Engineer: A tyrosine on a target helix sits amid a nanobody's CDR3 side chains. The target is a Sel1 repeat family protein from Terasakiella, possibly just one domain. Numbering is sequential along each chain.

Target: MFRMMMLLCFVIAVNSPALAQGFGEKDSQKHSMITSLKAYAVYKMGQYDEAYALWLPIAEAGNTTAMINIANMYLQGQGRAVDIAKARAWLLKAQEAGDERAAEQLLEIEG

Starting nanobody: EVQLVESGGGLVRAGGSLRLSCAASLRTSSSRIDMMGWFRQDPGKEREFVAAILLRNGITSYPDSVKGRFTISKDNARNAVYLQMNNLKPEDTAVYYCAVFGDIYNPPSSNDYWGQGTQVTVSS

Here is the predicted structure of the unmutated complex.
């Protein structure tokens, strides 16, 4: 429902020149890195609910490091109960996006 | 191995400014260092994130509580990071800690180093 409305707006924006599309990707990557730094900082302080809330939208947007970080939180029960199935699901998404670290961690879970 | 020494703390009136410094030892440079940051804590309270800088490209991050007032920077020549704190408020009173984080892209293997802290006190 909301996704379909956003897709229509997105399609119009995607028809913009390639230069505008390039700027959007670079700005999005910088925003993701800024938010990821905050997430990592609060994670190291043990503030796991805040770290998860910061990483989750970044992971949903395709950032494989955020996917792996969330998976590790499920593996270690940080801010949430241990959940191997959810951890595996996030690692599979990261592997499908080409992240070799996720492939290594998937082997460790199954071993 | 990395050793950290903070300095620059002290007593300041509300609305004032302070600049904290954190000098890192370079005796063992084989350790990977991805990020440096500043954190603060009052006794009996949880430690709070204040500022971080990614060493590779200088990207910084701040919580809303200090954004626009605090600035983290680095000085490669001195192997130091700084926290410029402007428009200080009584609620900024805390012990401020410098930290380095070795590998933020592989959290289970991260090596973290923390300073001993420097006191900042902001009076009304």
């Amino acid at each position: 429902m909301f996704r379909m409305m956003m897709l229509l707006c997105f399609v119009i924006a995607v028809n913009s020149p390639a230069l505008a599309q390039g700027f959007g990707e670079k700005d999005s990557q910088k925003h993701s890195m800024i938010t990821s730094l905050k997430a990592y900082a609060v994670y190291k302080m043990g503030q796991y609910d805040e770290a998860y809330a910061l990483w989750l939208p970044i992971a949903e947007a395709g950032n494989t490091t955020a996917m792996i970080n969330i998976a590790n939180m499920y593996l270690q029960g940080q801010g949430r109960a241990v959940d191997i199935a959810k951890a595996r699901a996030w690692l599979l998404k990261a592997q499908e996006a080409g992240d070799e670290r996720a492939a290594e961690q998937l082997l460790e879970i199954e071993g | 191995e990395v050793q950290l020494v903070e300095s620059g703390g002290g007593l300041v009136r509300a609305g004032g400014s302070l600049r904290l410094s954190c000098a890192a030892s370079l005796r063992t440079s084989s350790s990977r260092i991805d990020m440096m940051g500043w954190f603060r804590q009052d006794p009996g309270k949880e430690r709070e994130f204040v500022a971080a800088i990614l060493l590779r490209n200088g990207i910084t991050s701040y919580p809303d509580s200090v954004k626009g007032r605090f600035t983290i920077s680095k000085d490669n020549a001195r192997n130091a990071v700084y926290l410029q704190m402007n428009n200080l408020k009584p609620e900024d009173t805390a012990v401020y800690y410098c930290a380095v984080f070795g590998d933020i892209y592989n959290p289970p293997s991260s090596n973290d180093y923390w300073g001993q802290g420097t006191q900042v006190t902001v009076s009304s």

Analyst: That tyrosine is the target's Y40. CDR3 also reaches target K44 and R101, while CDR1, CDR2 and the framework lie along the target's helix from M33 to M45. All structures and outcomes here are computed, with no measurement behind them. Each step is compared with the template, the best design so far.

Engineer: Which way does binding go with Y105W, in CDR3?

Analyst: Neither way, by prediction, so the template stays. Tryptophan keeps the backbone hydrogen bond to target R101 and adds packing on target M33 and T65. Losses elsewhere, at target A41 and Q47, may offset that.

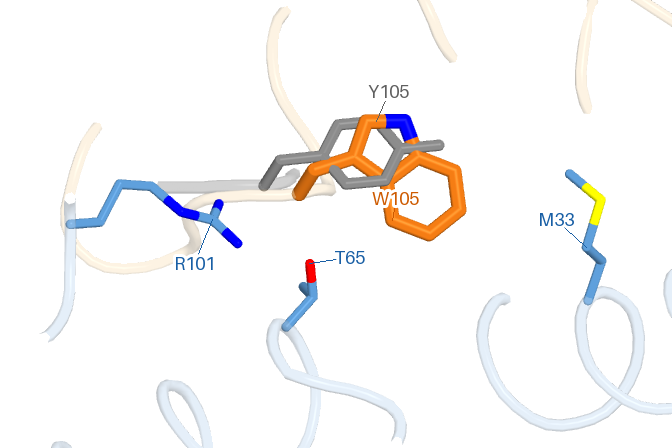
Y105W beside target M33, T65 and R101, with the old side chain gray, the new orange and target residues blue. In every panel, a dashed line is a polar contact in that particular model; the discussion ignores those that don't recur across predictions.

Engineer: Would Y105W/P107V/N111W, all in CDR3, loosen the grip?

Analyst: No, the predicted grip tightens, and this becomes the template. Proline 107 touched only target Y40; valine also reaches Y43, W55 and N69, plausibly filling a largely aromatic pocket. Binder W105 repeats its earlier contacts, and W111 grazes target Y40. Y105W alone was neutral, but the other changes cannot be separated.

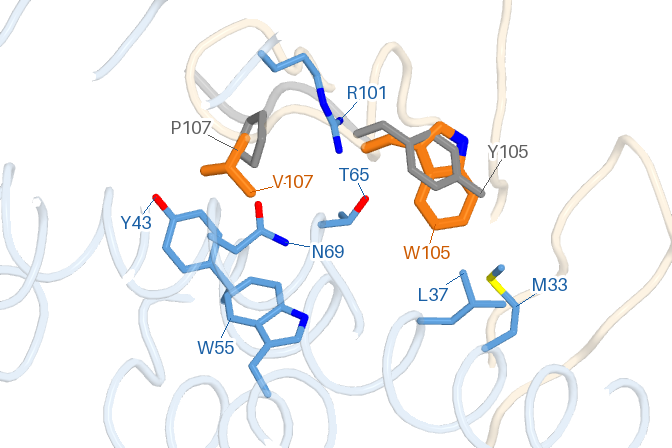
P107V and Y105W with target M33, Y43, W55, N69 and R101.

Engineer: If the template acquires I104P, in CDR3, where does binding move?

Analyst: Downward, most likely. Proline packs on target Y40 as isoleucine did, though binder S61 leaves target I34 for L37. Proline's constrained backbone may suit this part of the loop poorly.

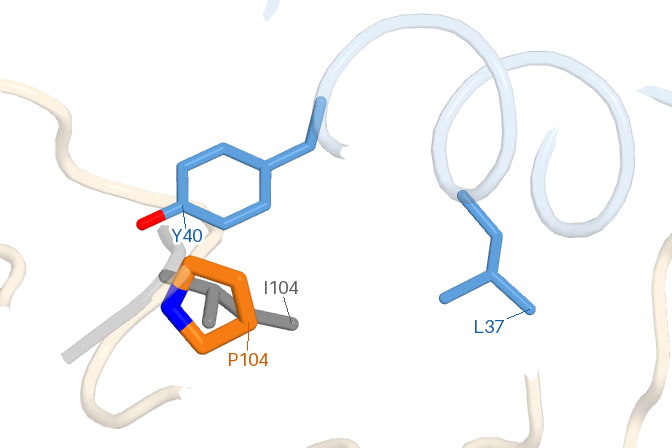
I104P with target L37 and Y40.

Engineer: Would L54R/I104P/W105Y make the binder better?

Analyst: Probably not; it looks worse in the model. In CDR2, arginine only brushes target L37, where leucine packed. Tyrosine 105 loses the packing on target M33 and T65 and the bond to R101. I104P already hurts alone, so the others' share is unclear.

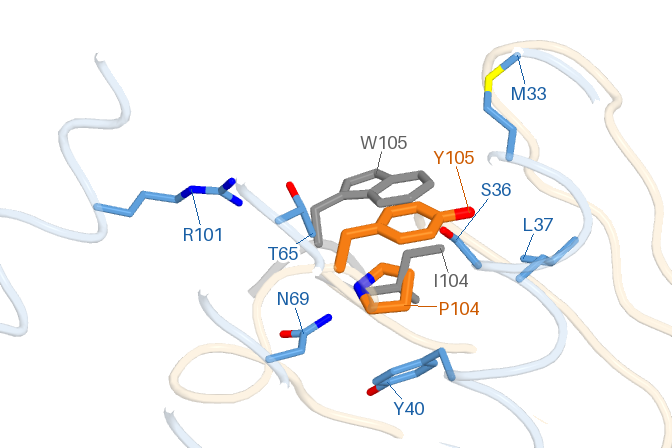
W105Y and I104P with target M33, Y40, T65 and R101.

Engineer: What's the likely effect of W111F?

Analyst: Likely a loss in binding. Either ring scarcely reaches target Y40, yet binder W105 loses target M33. Tryptophan may support the loop's shape, which direct contacts cannot establish.

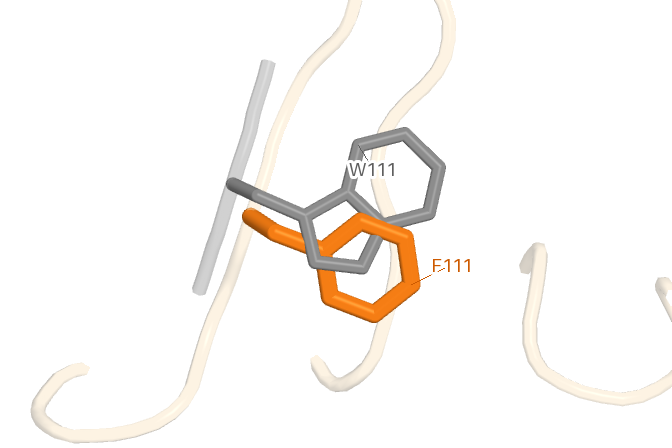
W111F, with no target residue near enough to draw.

Engineer: Which direction does binding take with S110R, in CDR3?

Analyst: Predicted binding deteriorates. Arginine gives up serine's hydrogen bond to target Y40 for one to N69, while binder V107 loses target Y43 and N69. The long side chain seems to crowd valine's pocket.

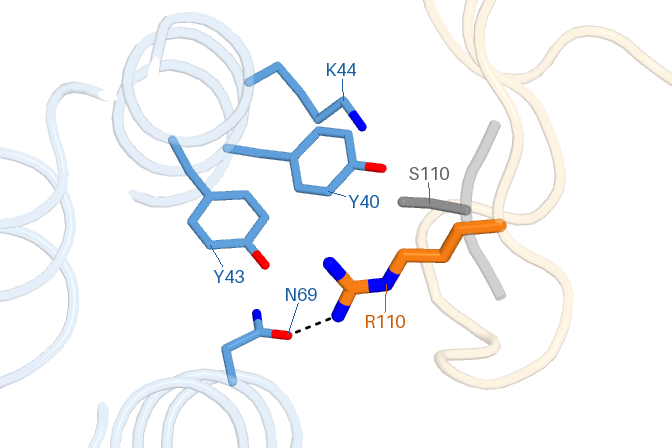
S110R with target Y40, Y43, K44 and N69.

Engineer: Would P108G, in CDR3, cost any grip?

Analyst: No, the modelled grip tightens, and the change joins the template. Proline packed on target N72, whereas glycine just skims N72 and Q76. But binder N106 now hydrogen-bonds to target N72, and V107's backbone to target N69. Glycine's flexibility probably lets its neighbours settle against these amides.

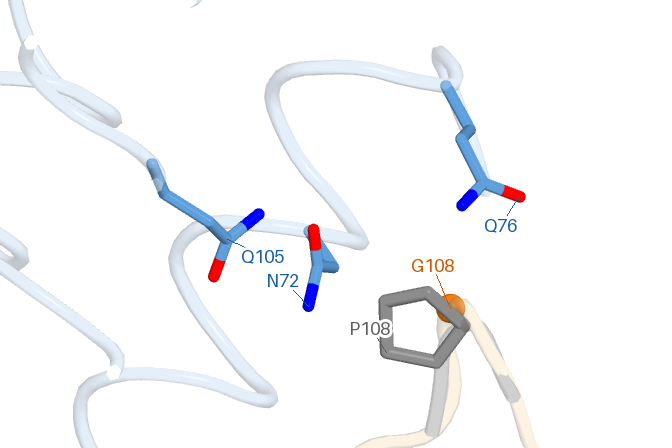
P108G with target N72, Q76 and Q105.

Engineer: Suppose the template takes I59E/W105V/W111F. Where does binding go?

Analyst: Sharply downward, by prediction, and no reliable binding arrangement emerges. The changes put a charge where CDR2's I59 covered target M33 and I34, shrink the side chain facing target M33 and T65, and repeat an unfavorable swap. None can be singled out.

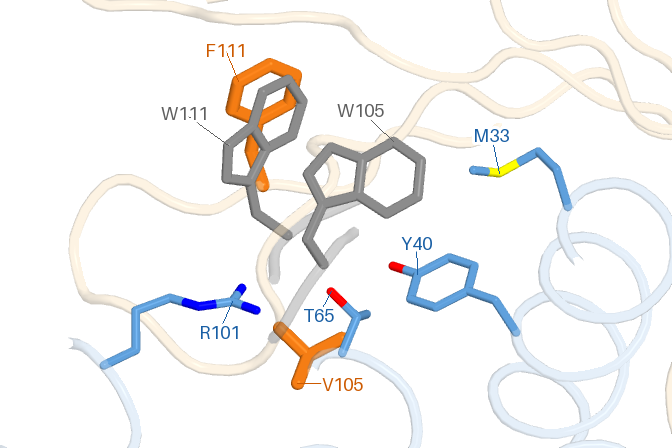
W105V and W111F, laid onto the earlier pose, with target M33, Y40, T65 and R101.

Engineer: Is I104V an improvement?

Analyst: Probably not; its predicted binding is worse. Valine still rests on target Y40, and no contact disappears to explain the drop. Isoleucine's extra carbon may simply fit more snugly.

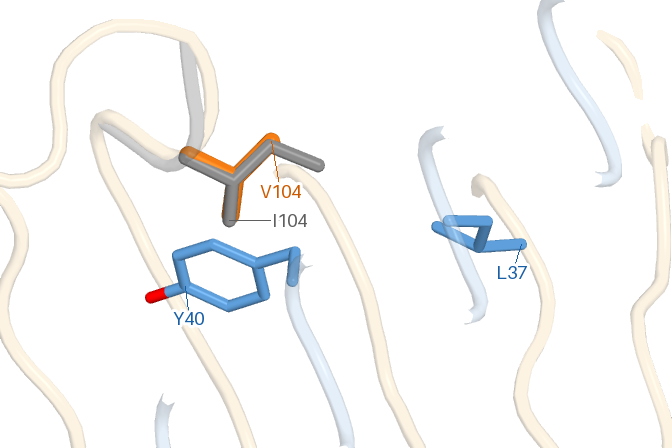
I104V with target L37 and Y40.

Engineer: What should I expect from L54F/F101Y/N106H?

Analyst: Likely a large loss, with the nanobody docking differently. In CDR3, residue 101 leaves target K44 and lies among S36, L37, Y40, W55 and T65, hydrogen-bonding to W55. Binder residue 54 trades target L37 for Q29, and 106 abandons target N72 for R101 and E104. The new contacts apparently fail to replace the old fit, and no single change can be blamed.

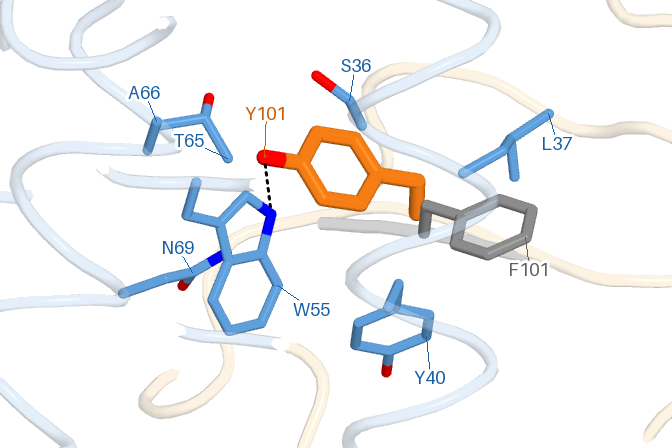
F101Y, with the old binder laid onto the new pose, near target L37, Y40, W55 and T65.

Engineer: Does binding rise or fall with D112G, in CDR3?

Analyst: It falls steeply in the prediction. Aspartate packed against target K44 and formed a salt bridge with it. Glycine can do neither, and the binder shifts, leaving it faintly touching target G22 and I34. That charge pair probably holds the loop in register.

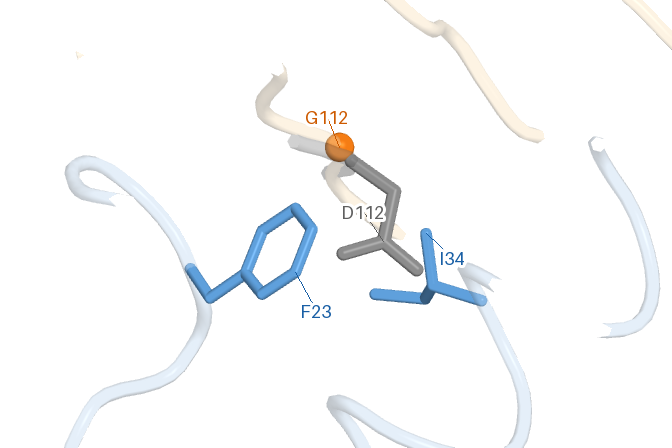
D112G, with the old binder laid onto the new pose, near target F23 and I34.

Engineer: Would S109K, in CDR3, weaken the hold?

Analyst: No, the predicted hold stays about the same, and the template is kept. Serine had no lasting target contact; lysine forms a salt bridge with target E108. A pair at the rim may gain little over contact with water.

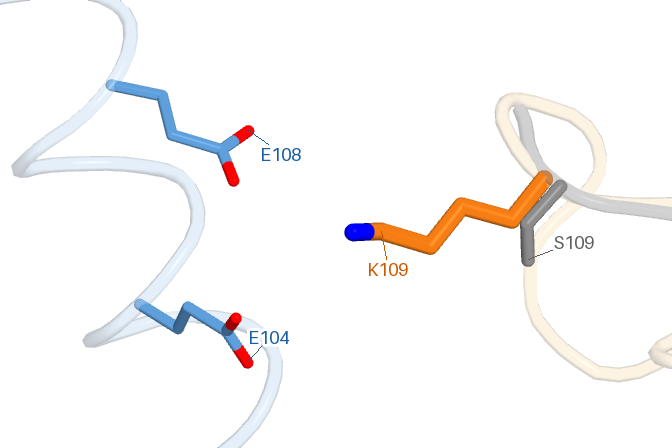
S109K with target E104 and E108.

Engineer: If the template gains S110D, which way does binding move?

Analyst: Probably nowhere, so the computed result leaves serine in place. Aspartate keeps the hydrogen bond and packing with target Y40 and adds a salt bridge to K44. Binder D112 already pairs with that lysine, perhaps making another acid redundant.

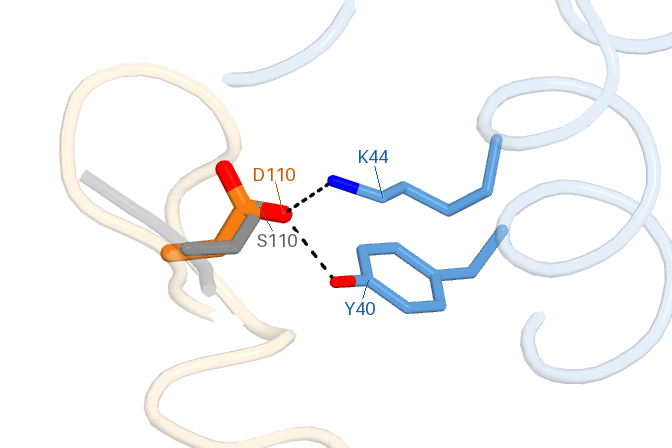
S110D with target Y40 and K44.

Engineer: Would L54I make a better binder?

Analyst: Probably not; it models worse. Isoleucine covers target M33 and L37 as leucine does, but binder I59 loses target I34. Branching nearer the backbone may disturb how CDR2 lies on this hydrophobic patch.

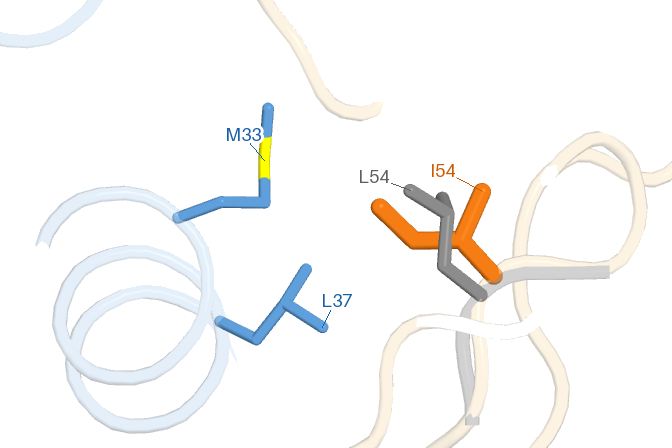
L54I with target M33 and L37.

Engineer: What's the likely effect of I104P now that the template carries G108?

Analyst: Likely a large loss. Contact with target Y40 persists, but binder W105 loses its backbone bond to target R101, binder S61 slips off target I34, and binder W114 off target M45. Proline seems to distort the neighbouring backbone, with effects across the interface.

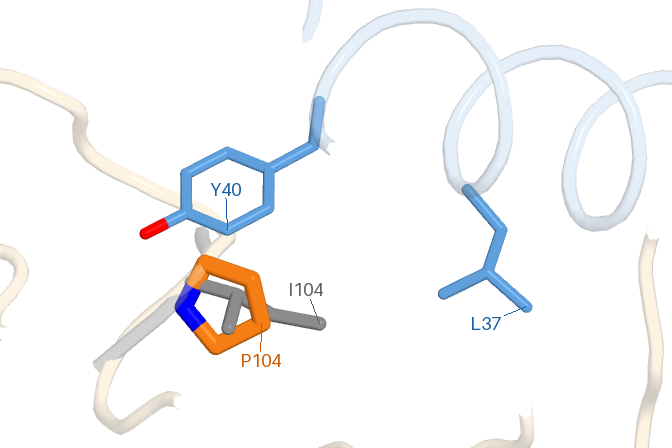
I104P with target L37 and Y40.

Engineer: How does binding respond to F101D?

Analyst: It deteriorates badly in the prediction, with no trustworthy pose. Phenylalanine lay against target Y40 and K44. Aspartate might in principle pair with the lysine, but the site appears to need a broad nonpolar surface.

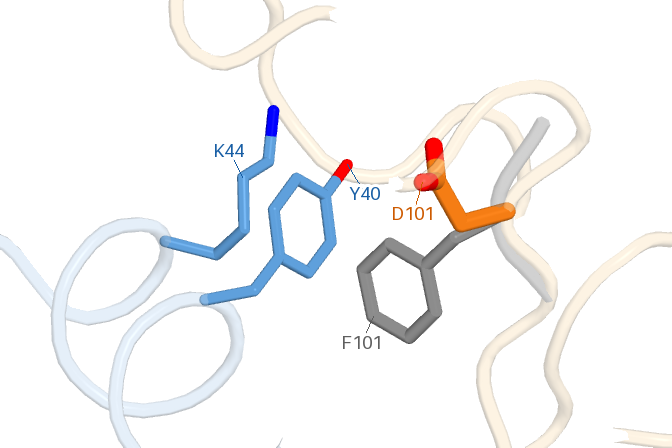
F101D, laid onto the earlier pose, with target Y40 and K44.

Engineer: Would the binder lose grip with M35Q, in CDR1?

Analyst: Yes, its predicted grip loosens greatly. Methionine packed on target L37 and Y40. Glutamine keeps L37 and hydrogen-bonds to its backbone, but loses Y40. A polar amide is probably a poor substitute between these hydrophobic surfaces.

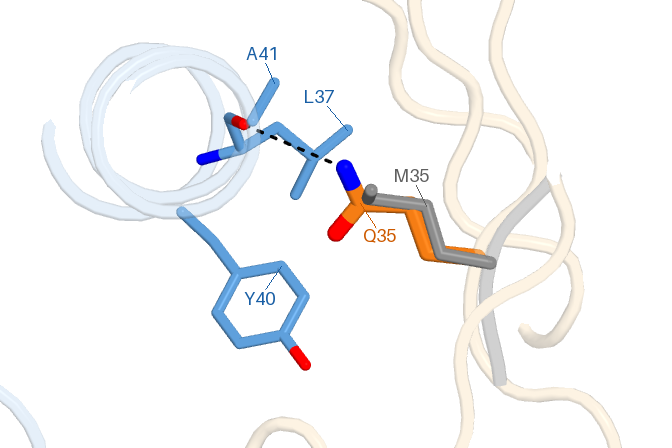
M35Q with target L37, Y40 and A41.

Engineer: With S110T on the template, where does binding head?

Analyst: It stays flat in the model, and serine remains. Threonine preserves the hydrogen bond and packing with target Y40. Serine, aspartate and threonine all make that bond, unlike arginine, suggesting that a short, oxygen-bearing side chain suffices.

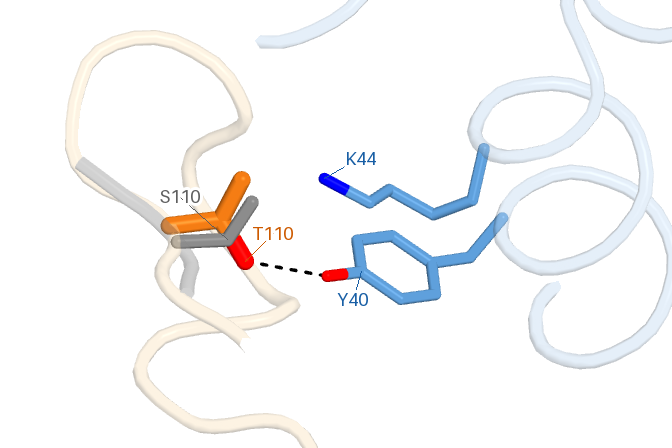
S110T with target Y40 and K44.

Engineer: Would V107R improve the binder?

Analyst: Probably not; predicted binding is far worse. Arginine leaves the pocket of target Y40, Y43, W55 and N69 for N72, Q105 and a salt bridge with E108. Binder N106 loses its bond to target N72, and binder S110 loses target Y40. The pocket seems unable to house a long, charged side chain.

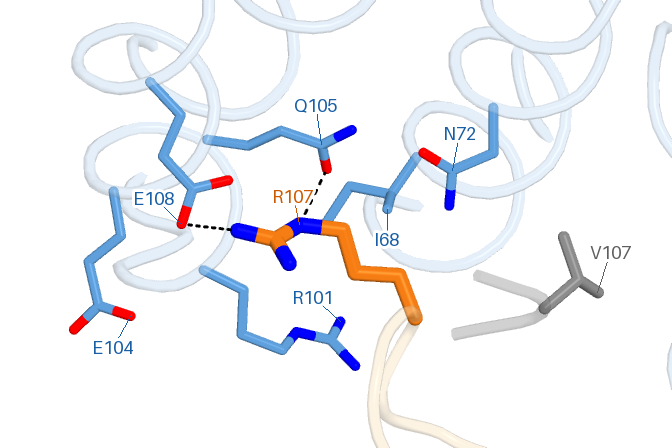
V107R, with the old binder laid onto the new pose, near target N72, Q105 and E108.

Engineer: Which design comes out best overall?

Analyst: The one carrying Y105W/P107V/P108G/N111W. Its predicted binding is far better than the start's, with moderate confidence in the interface.

Final nanobody: EVQLVESGGGLVRAGGSLRLSCAASLRTSSSRIDMMGWFRQDPGKEREFVAAILLRNGITSYPDSVKGRFTISKDNARNAVYLQMNNLKPEDTAVYYCAVFGDIWNVGSSWDYWGQGTQVTVSS

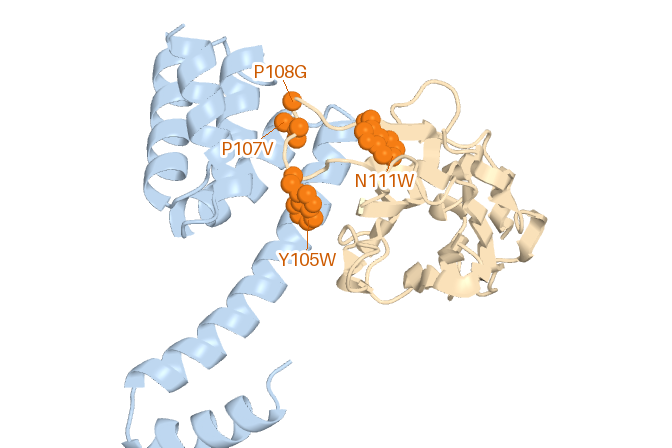
The final complex, target pale blue and binder pale orange, with side chains that differ from the start as orange spheres.

Engineer: So what does this target want from a binder?

Analyst: The predictions favor surrounding target Y40 with the binder's nonpolar M35, F101, I104 and V107, plus a short hydrogen-bonding side chain at 110. They favor an acid at binder 112 for target K44, and glycine at 108 so the loop can bond to target N69 and N72. Binder L54, I59 and W105 cover the hydrophobic patch around target M33, and tryptophan beats phenylalanine at binder 111. Framework F39 and F49 pack around target A41, though neither is varied.

The predictions disfavor polar replacements at binder 35 and 101, arginine at 107 or 110, proline at 104, and even the mild changes I104V and L54I. Extra salt bridges bring no computed gain, and count for little when packing around target Y40 is lost.